The starting design was a 91-residue helical minibinder that lay with its third and fourth helices against the strands and C-terminal end of its target, a type II toxin-antitoxin system RelE/ParE family toxin from Verrucomicrobiota.

Target sequence: MADRHPYEPVLSSKSAAFLVAISKSRQRRLIGLLYQLADNPSQIGDYSGPDDSGREVQFILVRDLLIAFWADHAVRELRIVDIEEI

Starting binder: NILKILEEIKKRSFDNKEEVIEVLEELAKVLYEMKDEAPMFGRLADRLEEFIEKDKKGEFDEEDFKKASRLLKKIIKLAIWVEEEKERKRQ

Modelled complex:
Amino acid sequence: MADRHPYEPVLSSKSAAFLVAISKSRQRRLIGLLYQLADNPSQIGDYSGPDDSGREVQFILVRDLLIAFWADHAVRELRIVDIEEI
Amino acid sequence: NILKILEEIKKRSFDNKEEVIEVLEELAKVLYEMKDEAPMFGRLADRLEEFIEKDKKGEFDEEDFKKASRLLKKIIKLAIWVEEEKERKRQ
Repeated sequence: MADRHPYEPVLSSKSAAFLVAISKSRQRRLIGLLYQLADNPSQIGDYSGPDDSGREVQFILVRDLLIAFWADHAVRELRIVDIEEI
Repeated sequence: NILKILEEIKKRSFDNKEEVIEVLEELAKVLYEMKDEAPMFGRLADRLEEFIEKDKKGEFDEEDFKKASRLLKKIIKLAIWVEEEKERKRQ
């Protein structure tokens, strides 16, 4: 039984600030990446640990971006907690 | 203890090329030890090694110094955070 429902990436205020501060071409690539992550909401990242608020999140390093996220399955959202350029 | 080593590395000065290269080498070794539990540290260590290789070729310039210094500060902070959370979870 296929049970795939689309998840929407939802940016925290901090992540949204990062997105608007980078170049247009980097914005397009990052948005595409966020939707790719939302297509696999239960994926295990490179590391898991608490964010600033204590919630356990997944961390994934893609090129020079460290993305912290967790899946809110109740509302089918992939919550993007933080994006940091390494 | 990895956390203690990282705290000592954090205290290091990055005022010149020689100091940056020394810290790159020391941090890379620690990061390779951390990769078994957090594989991203292996990839981060590889990025540090790229700067070390540029230095060996005589190609490490002032821009590389600035980039490496910024990268070191970010990775040290991330690595310490990871190790501190490991200690907190054990309690």

From helix 3, binder M40 and L44 rested on target L61, R43 formed a salt bridge with target D46, and R47 hydrogen-bonded to the backbone of target I86. From helix 4, W81 covered target Y47, G49, P50 and F59. All structures and binding outcomes here were computed, and none was measured. Mutations always refer to the binder, and each round was compared with the working design, the best one up to then.

Round 1 tried I75->E/V82->I/K89->V, which was predicted to be strongly unfavorable. No reliable pose emerged. Binder K89 had bonded to the backbone of target S48 and paired with target E56, neither of which a valine side chain can do. A new charge near the hydrophobic target I86 may also have hurt, but the three effects could not be separated.

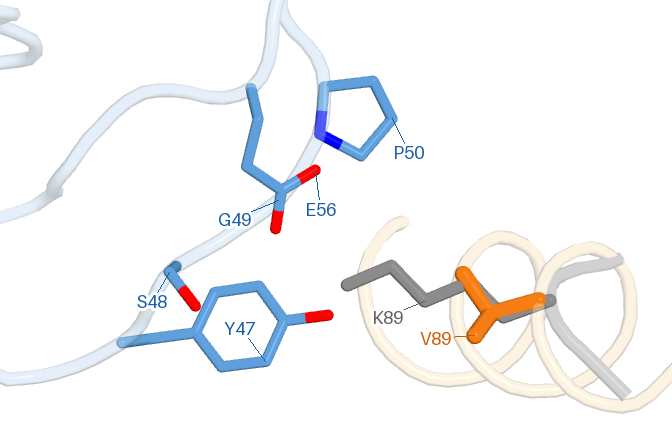
K89->V laid onto the earlier pose near target Y47, S48 and E56, with the old side chain gray, the new one orange and target residues blue. Only one of the repeated predictions is pictured each time, with dashes for its possible hydrogen bonds; only those that persist from model to model count as bonds in the text.

In round 2, modeling suggested that R47->M cost the binder affinity. Methionine cannot donate arginine's hydrogen bond to the backbone of target I86, and the complex became uncertain. That bond may have been an important anchor at this stage.

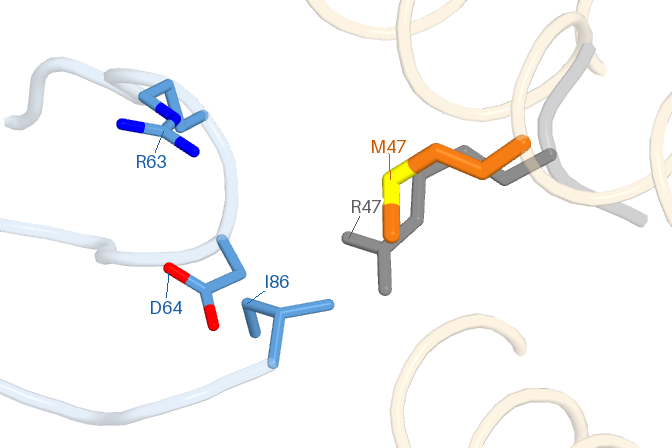
R47->M beside target R63, D64 and I86.

For round 3's E22->K variant, the predicted strength of binding persisted. This helix 2 position had no stable contact with the target under either charge, which probably explains the indifference.

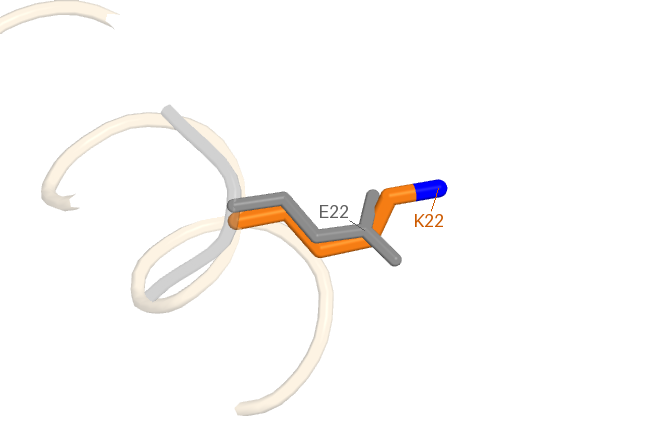
E22->K, with no target residue close enough to draw.

Carrying E37->I/A38->S/L71->I in round 4, the binder was expected to attach more firmly. I37 gave helix 2 a nonpolar contact with target Y47 that glutamate had lacked. The loop residue S38 hydrogen-bonded to the backbone of target D46, which alanine had only grazed, and I71 stayed on target I86. Binder K74 traded a backbone bond for a salt bridge with target E84. The credit belonged to the set, which became the working design.

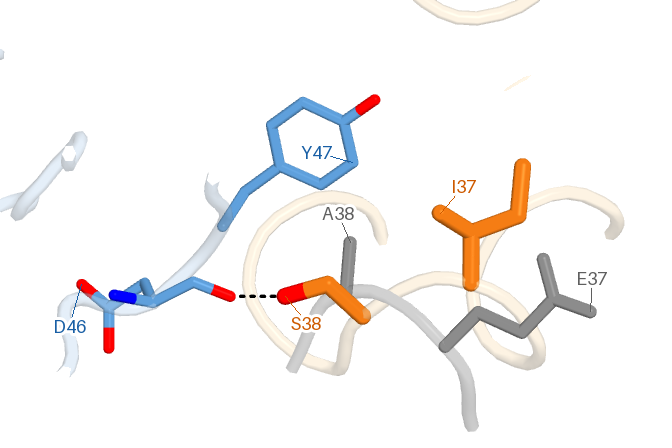
A38->S and E37->I beside target D46 and Y47.

In round 5, predicted binding by I37->F/W81->A resembled that of the working design, so it was not adopted. Both positions lost their contacts, including tryptophan's broad cover of target Y47, G49 and F59. Binder L78 reached target Y47 and K89 paired with target E56, perhaps compensating. The large ring seemed dispensable.

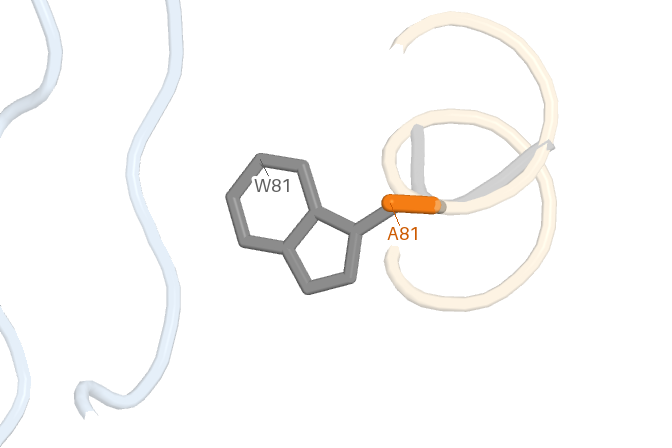
W81->A, with the old binder laid onto the new pose and no target residue close enough to draw.

Round 6 tested E22->S, with no real effect on modeled binding. Serine stayed clear of the target too. Binder R47 picked up a bond to the backbone of target R63, without apparent benefit.

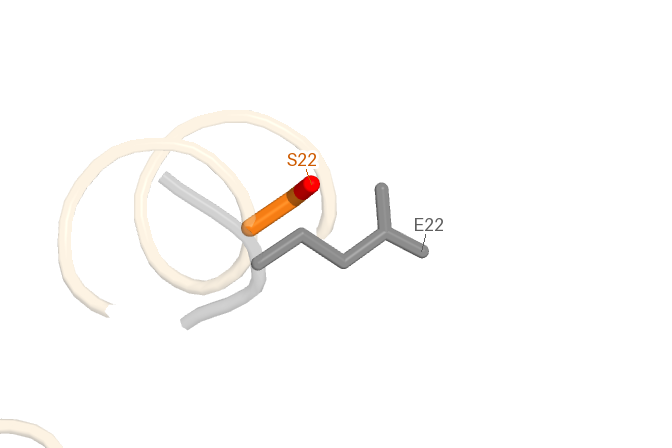
E22->S, with no target residue near enough to show.

Upon L44->N/R70->P/E85->K in round 7, the binder lost predicted affinity. It adopted a different pose, with all three positions disengaged. L44 had sat against target L61 and I86, a greasy patch poorly suited to asparagine. R70 had bonded to the backbone of target E85, and binder E85 had touched target P50. Any of these losses, or proline straining the helix, could have been responsible.

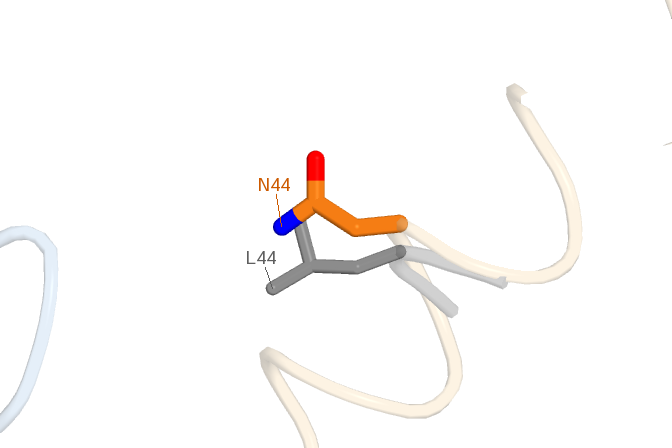
L44->N, with the old binder laid onto the new pose and no target residue within drawing range.

For the R43->T variant of round 8, computed binding strength shrank. Threonine still touched target L61 but lost arginine's hydrogen bond to that residue's backbone and its salt bridge with target D46. Binder K74 also left target E84 for target D82, close to the like-charged target K14. Position 43 appeared to need both reach and positive charge.

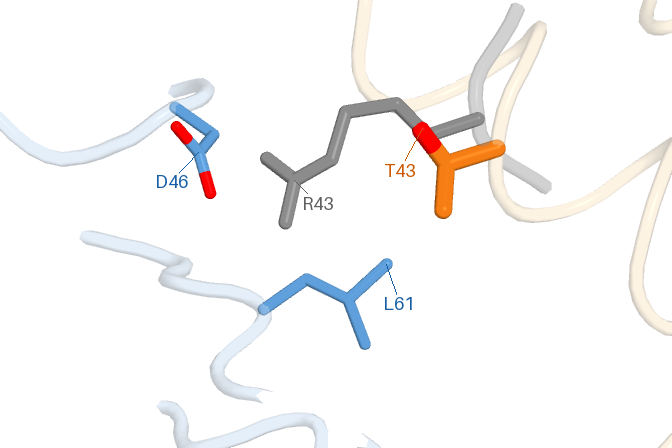
R43->T beside target D46 and L61.

With R43->E/R70->Y/L78->V in round 9, the binder was predicted to attach far less firmly. No trustworthy pose was found. Glutamate would face the acidic target D46, a plausible source of repulsion. However, R70's backbone bond and L78's contact with target F59 were also at stake, so the blame could not be assigned.

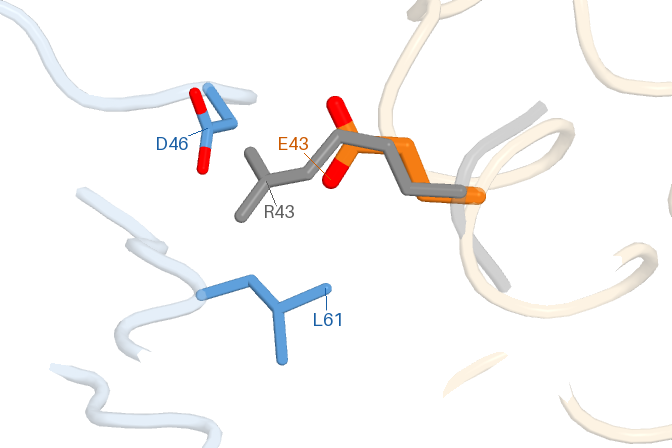
R43->E with target D46 and L61.

In round 10, modeled binding by R43->M/I75->V trailed that of the working design. Methionine kept the contact with target L61 but neither polar interaction, suggesting that length alone could not replace arginine. The shorter V75 also hardly reached target I86, and binder M40 came off target L61.

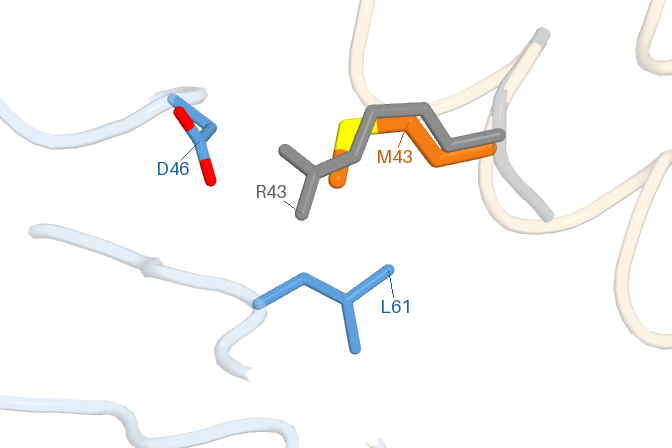
R43->M next to target D46 and L61.

Round 11 brought W81->M/E85->D, which was computed to be favorable. The flexible methionine kept target F59 and exchanged target Y47 and G49 for P50 and D51. Binder D85 stayed on target P50 and added a hydrogen bond to target Y47, perhaps helped by the departure of the bulky ring. Binder K77 also paired with target D52. Both mutations were carried forward.

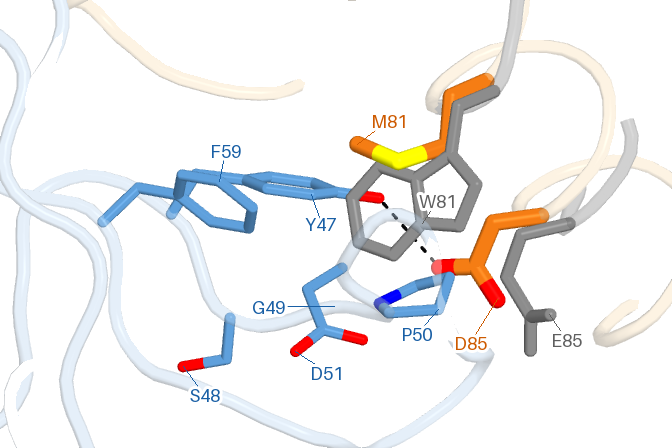
W81->M and E85->D among target Y47, P50, D51 and F59.

In round 12, modeling suggested that the binder retained its affinity upon S38->A/M81->K. Alanine gave up the bond to the backbone of target D46, and binder I37 slipped off target Y47. Lysine still lay against target F59 and bonded to the backbone of target P50. Losses and gains may have balanced, and the working design stood.

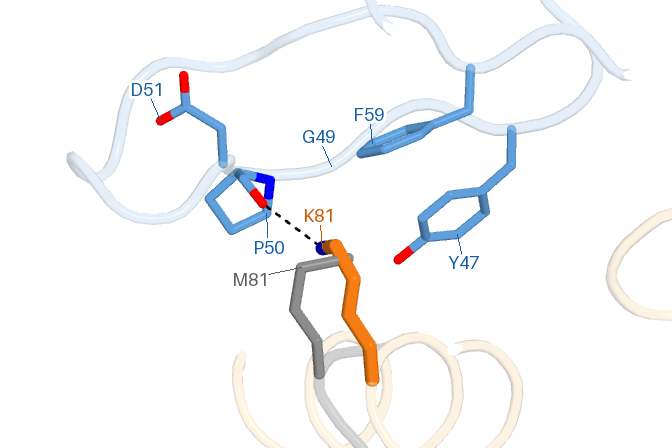
M81->K near target P50, D51 and F59.

For V82->F in round 13, the predicted strength of binding fell. Phenylalanine kept valine's contact with target Y47 and added target F59, so the contacts did not explain the result. The ring may simply have been too bulky for the site.

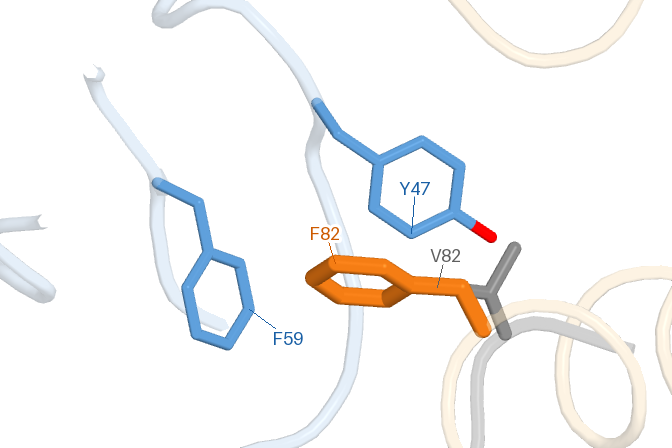
V82->F with target Y47 and F59.

Carrying I75->V/K89->N in round 14, the binder was expected to hold less firmly. V75 still touched target I86, whereas N89 lost lysine's salt bridge to target E56 and found no other partner. That made position 89 the likelier cause, though the smaller valine could have contributed.

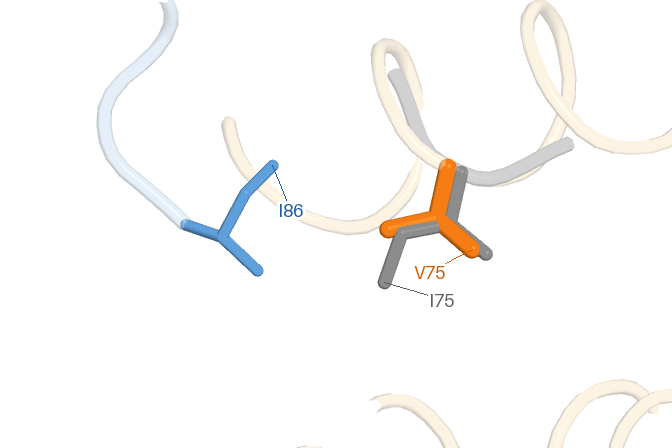
I75->V beside target I86.

In round 15, predicted binding by the K86->E variant surpassed that of the working design. Lysine had made no lasting contact, while glutamate hydrogen-bonded to target Y47, as suits a carboxylate near a tyrosine hydroxyl. Binder D85 also settled against that ring, and K89 bonded to it and to the backbone of target S48. This polar cluster probably explained the gain, and the mutation was kept.

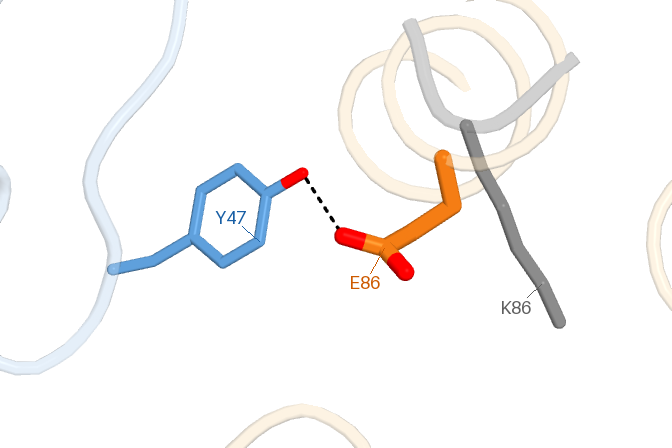
K86->E beside target Y47.

Round 16 combined R47->M/E86->V, which came out about neutral for predicted binding and was not adopted. Both positions swapped hydrogen bonds for nonpolar contact, M47 with target I86 and V86 with target Y47. Binder K89 left target Y47 and regained its salt bridge to target E56. R47->M alone had hurt in round 2, so its cost seemed to depend on the rest of the interface.

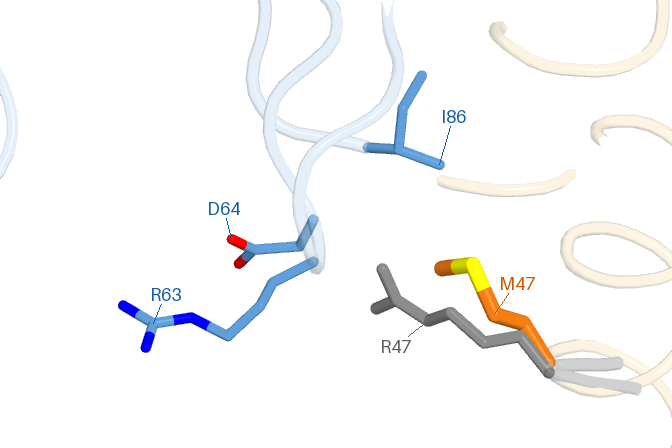
R47->M near target R63, D64 and I86.

Upon K73->P/L78->F in round 17, the binder gained modeled affinity. Leucine had touched target L66, and phenylalanine spanned both L66 and target F59, a good match for an aromatic, hydrophobic patch. Binder L44 also reached target I86, and K74 paired with target E84. Position 73 made no contact before or after, although proline might have adjusted helix 4. Neither mutation was tested alone, and both were kept.

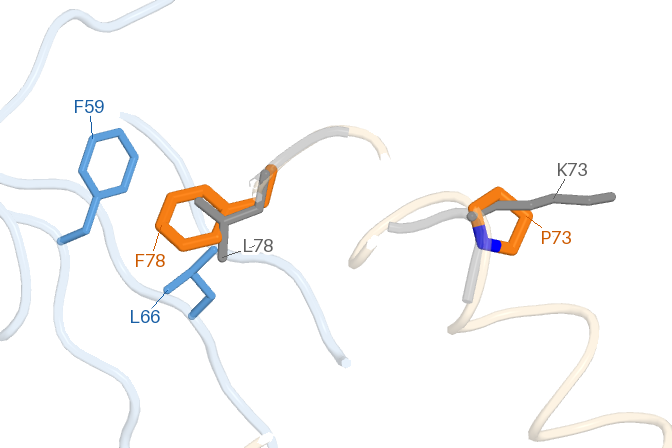
L78->F and K73->P, with target F59 and L66.

For round 18's M40->N/R47->K/V82->I variant, predicted binding strength dropped sharply. The pose shifted, and N40 lay on target L61 instead of D46. K47 formed a salt bridge with target D64 but lost the bond to the backbone of target I86, while I82 stayed on target Y47. Binder S38 and R43 both let go of target D46, and I37 left target Y47. Losing that edge of the interface probably outweighed the new contacts, though no single mutation could be blamed.

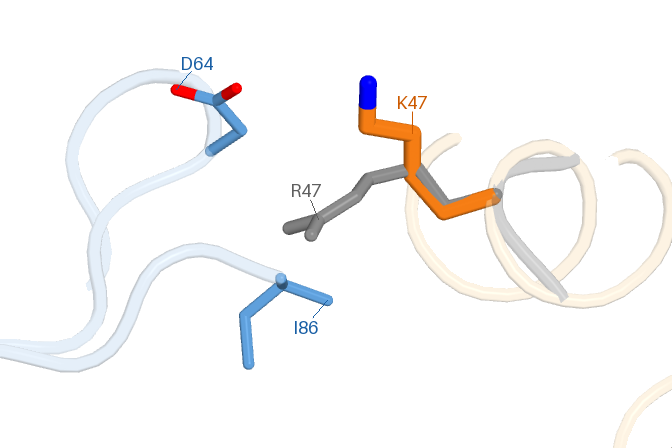
R47->K near target D64 and I86, with the old binder laid onto the new pose.

The best design overall came from round 17 and carried E37->I/A38->S/L71->I/K73->P/L78->F/W81->M/E85->D/K86->E. It had a confidently modeled interface and was predicted to bind far better than the starting design.

Final binder: NILKILEEIKKRSFDNKEEVIEVLEELAKVLYEMKDISPMFGRLADRLEEFIEKDKKGEFDEEDFKKASRILPKIIKFAIMVEEDEERKRQ

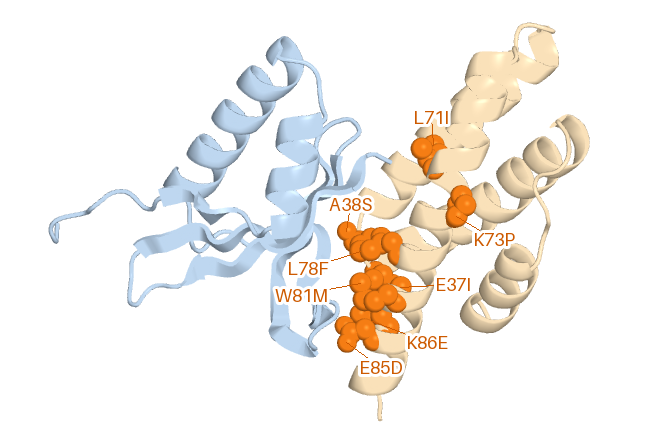
The final complex, with the target pale blue, the binder pale orange and side chains that differ from the start as orange spheres.

For this target, the predictions favored nonpolar packing bordered by well-placed polar groups. The clearest preference was arginine at binder position 43, engaging target D46 and the backbone of target L61. Arginine was also the safer choice at 47, facing target I86. The best design covered the target's L61 and I86 with binder L44, I71 and I75, and its F59 and L66 with an aromatic ring at 78. Target Y47 was best served by compact hydrophobic residues at binder 37 and 82, with acids at 85 and 86 and lysine at 89. Binder K74 and R70 met the target's acidic E84 and E85, while position 81 tolerated varied side chains and 22 made little difference.

The predictions argued against removing the positive charge at binder 43 or putting a bulky ring at 82. Less certainly, since these changes came only in combinations, they disfavored polar residues at 40 and 44, a smaller or charged residue at 75, and giving up the lysine at 89.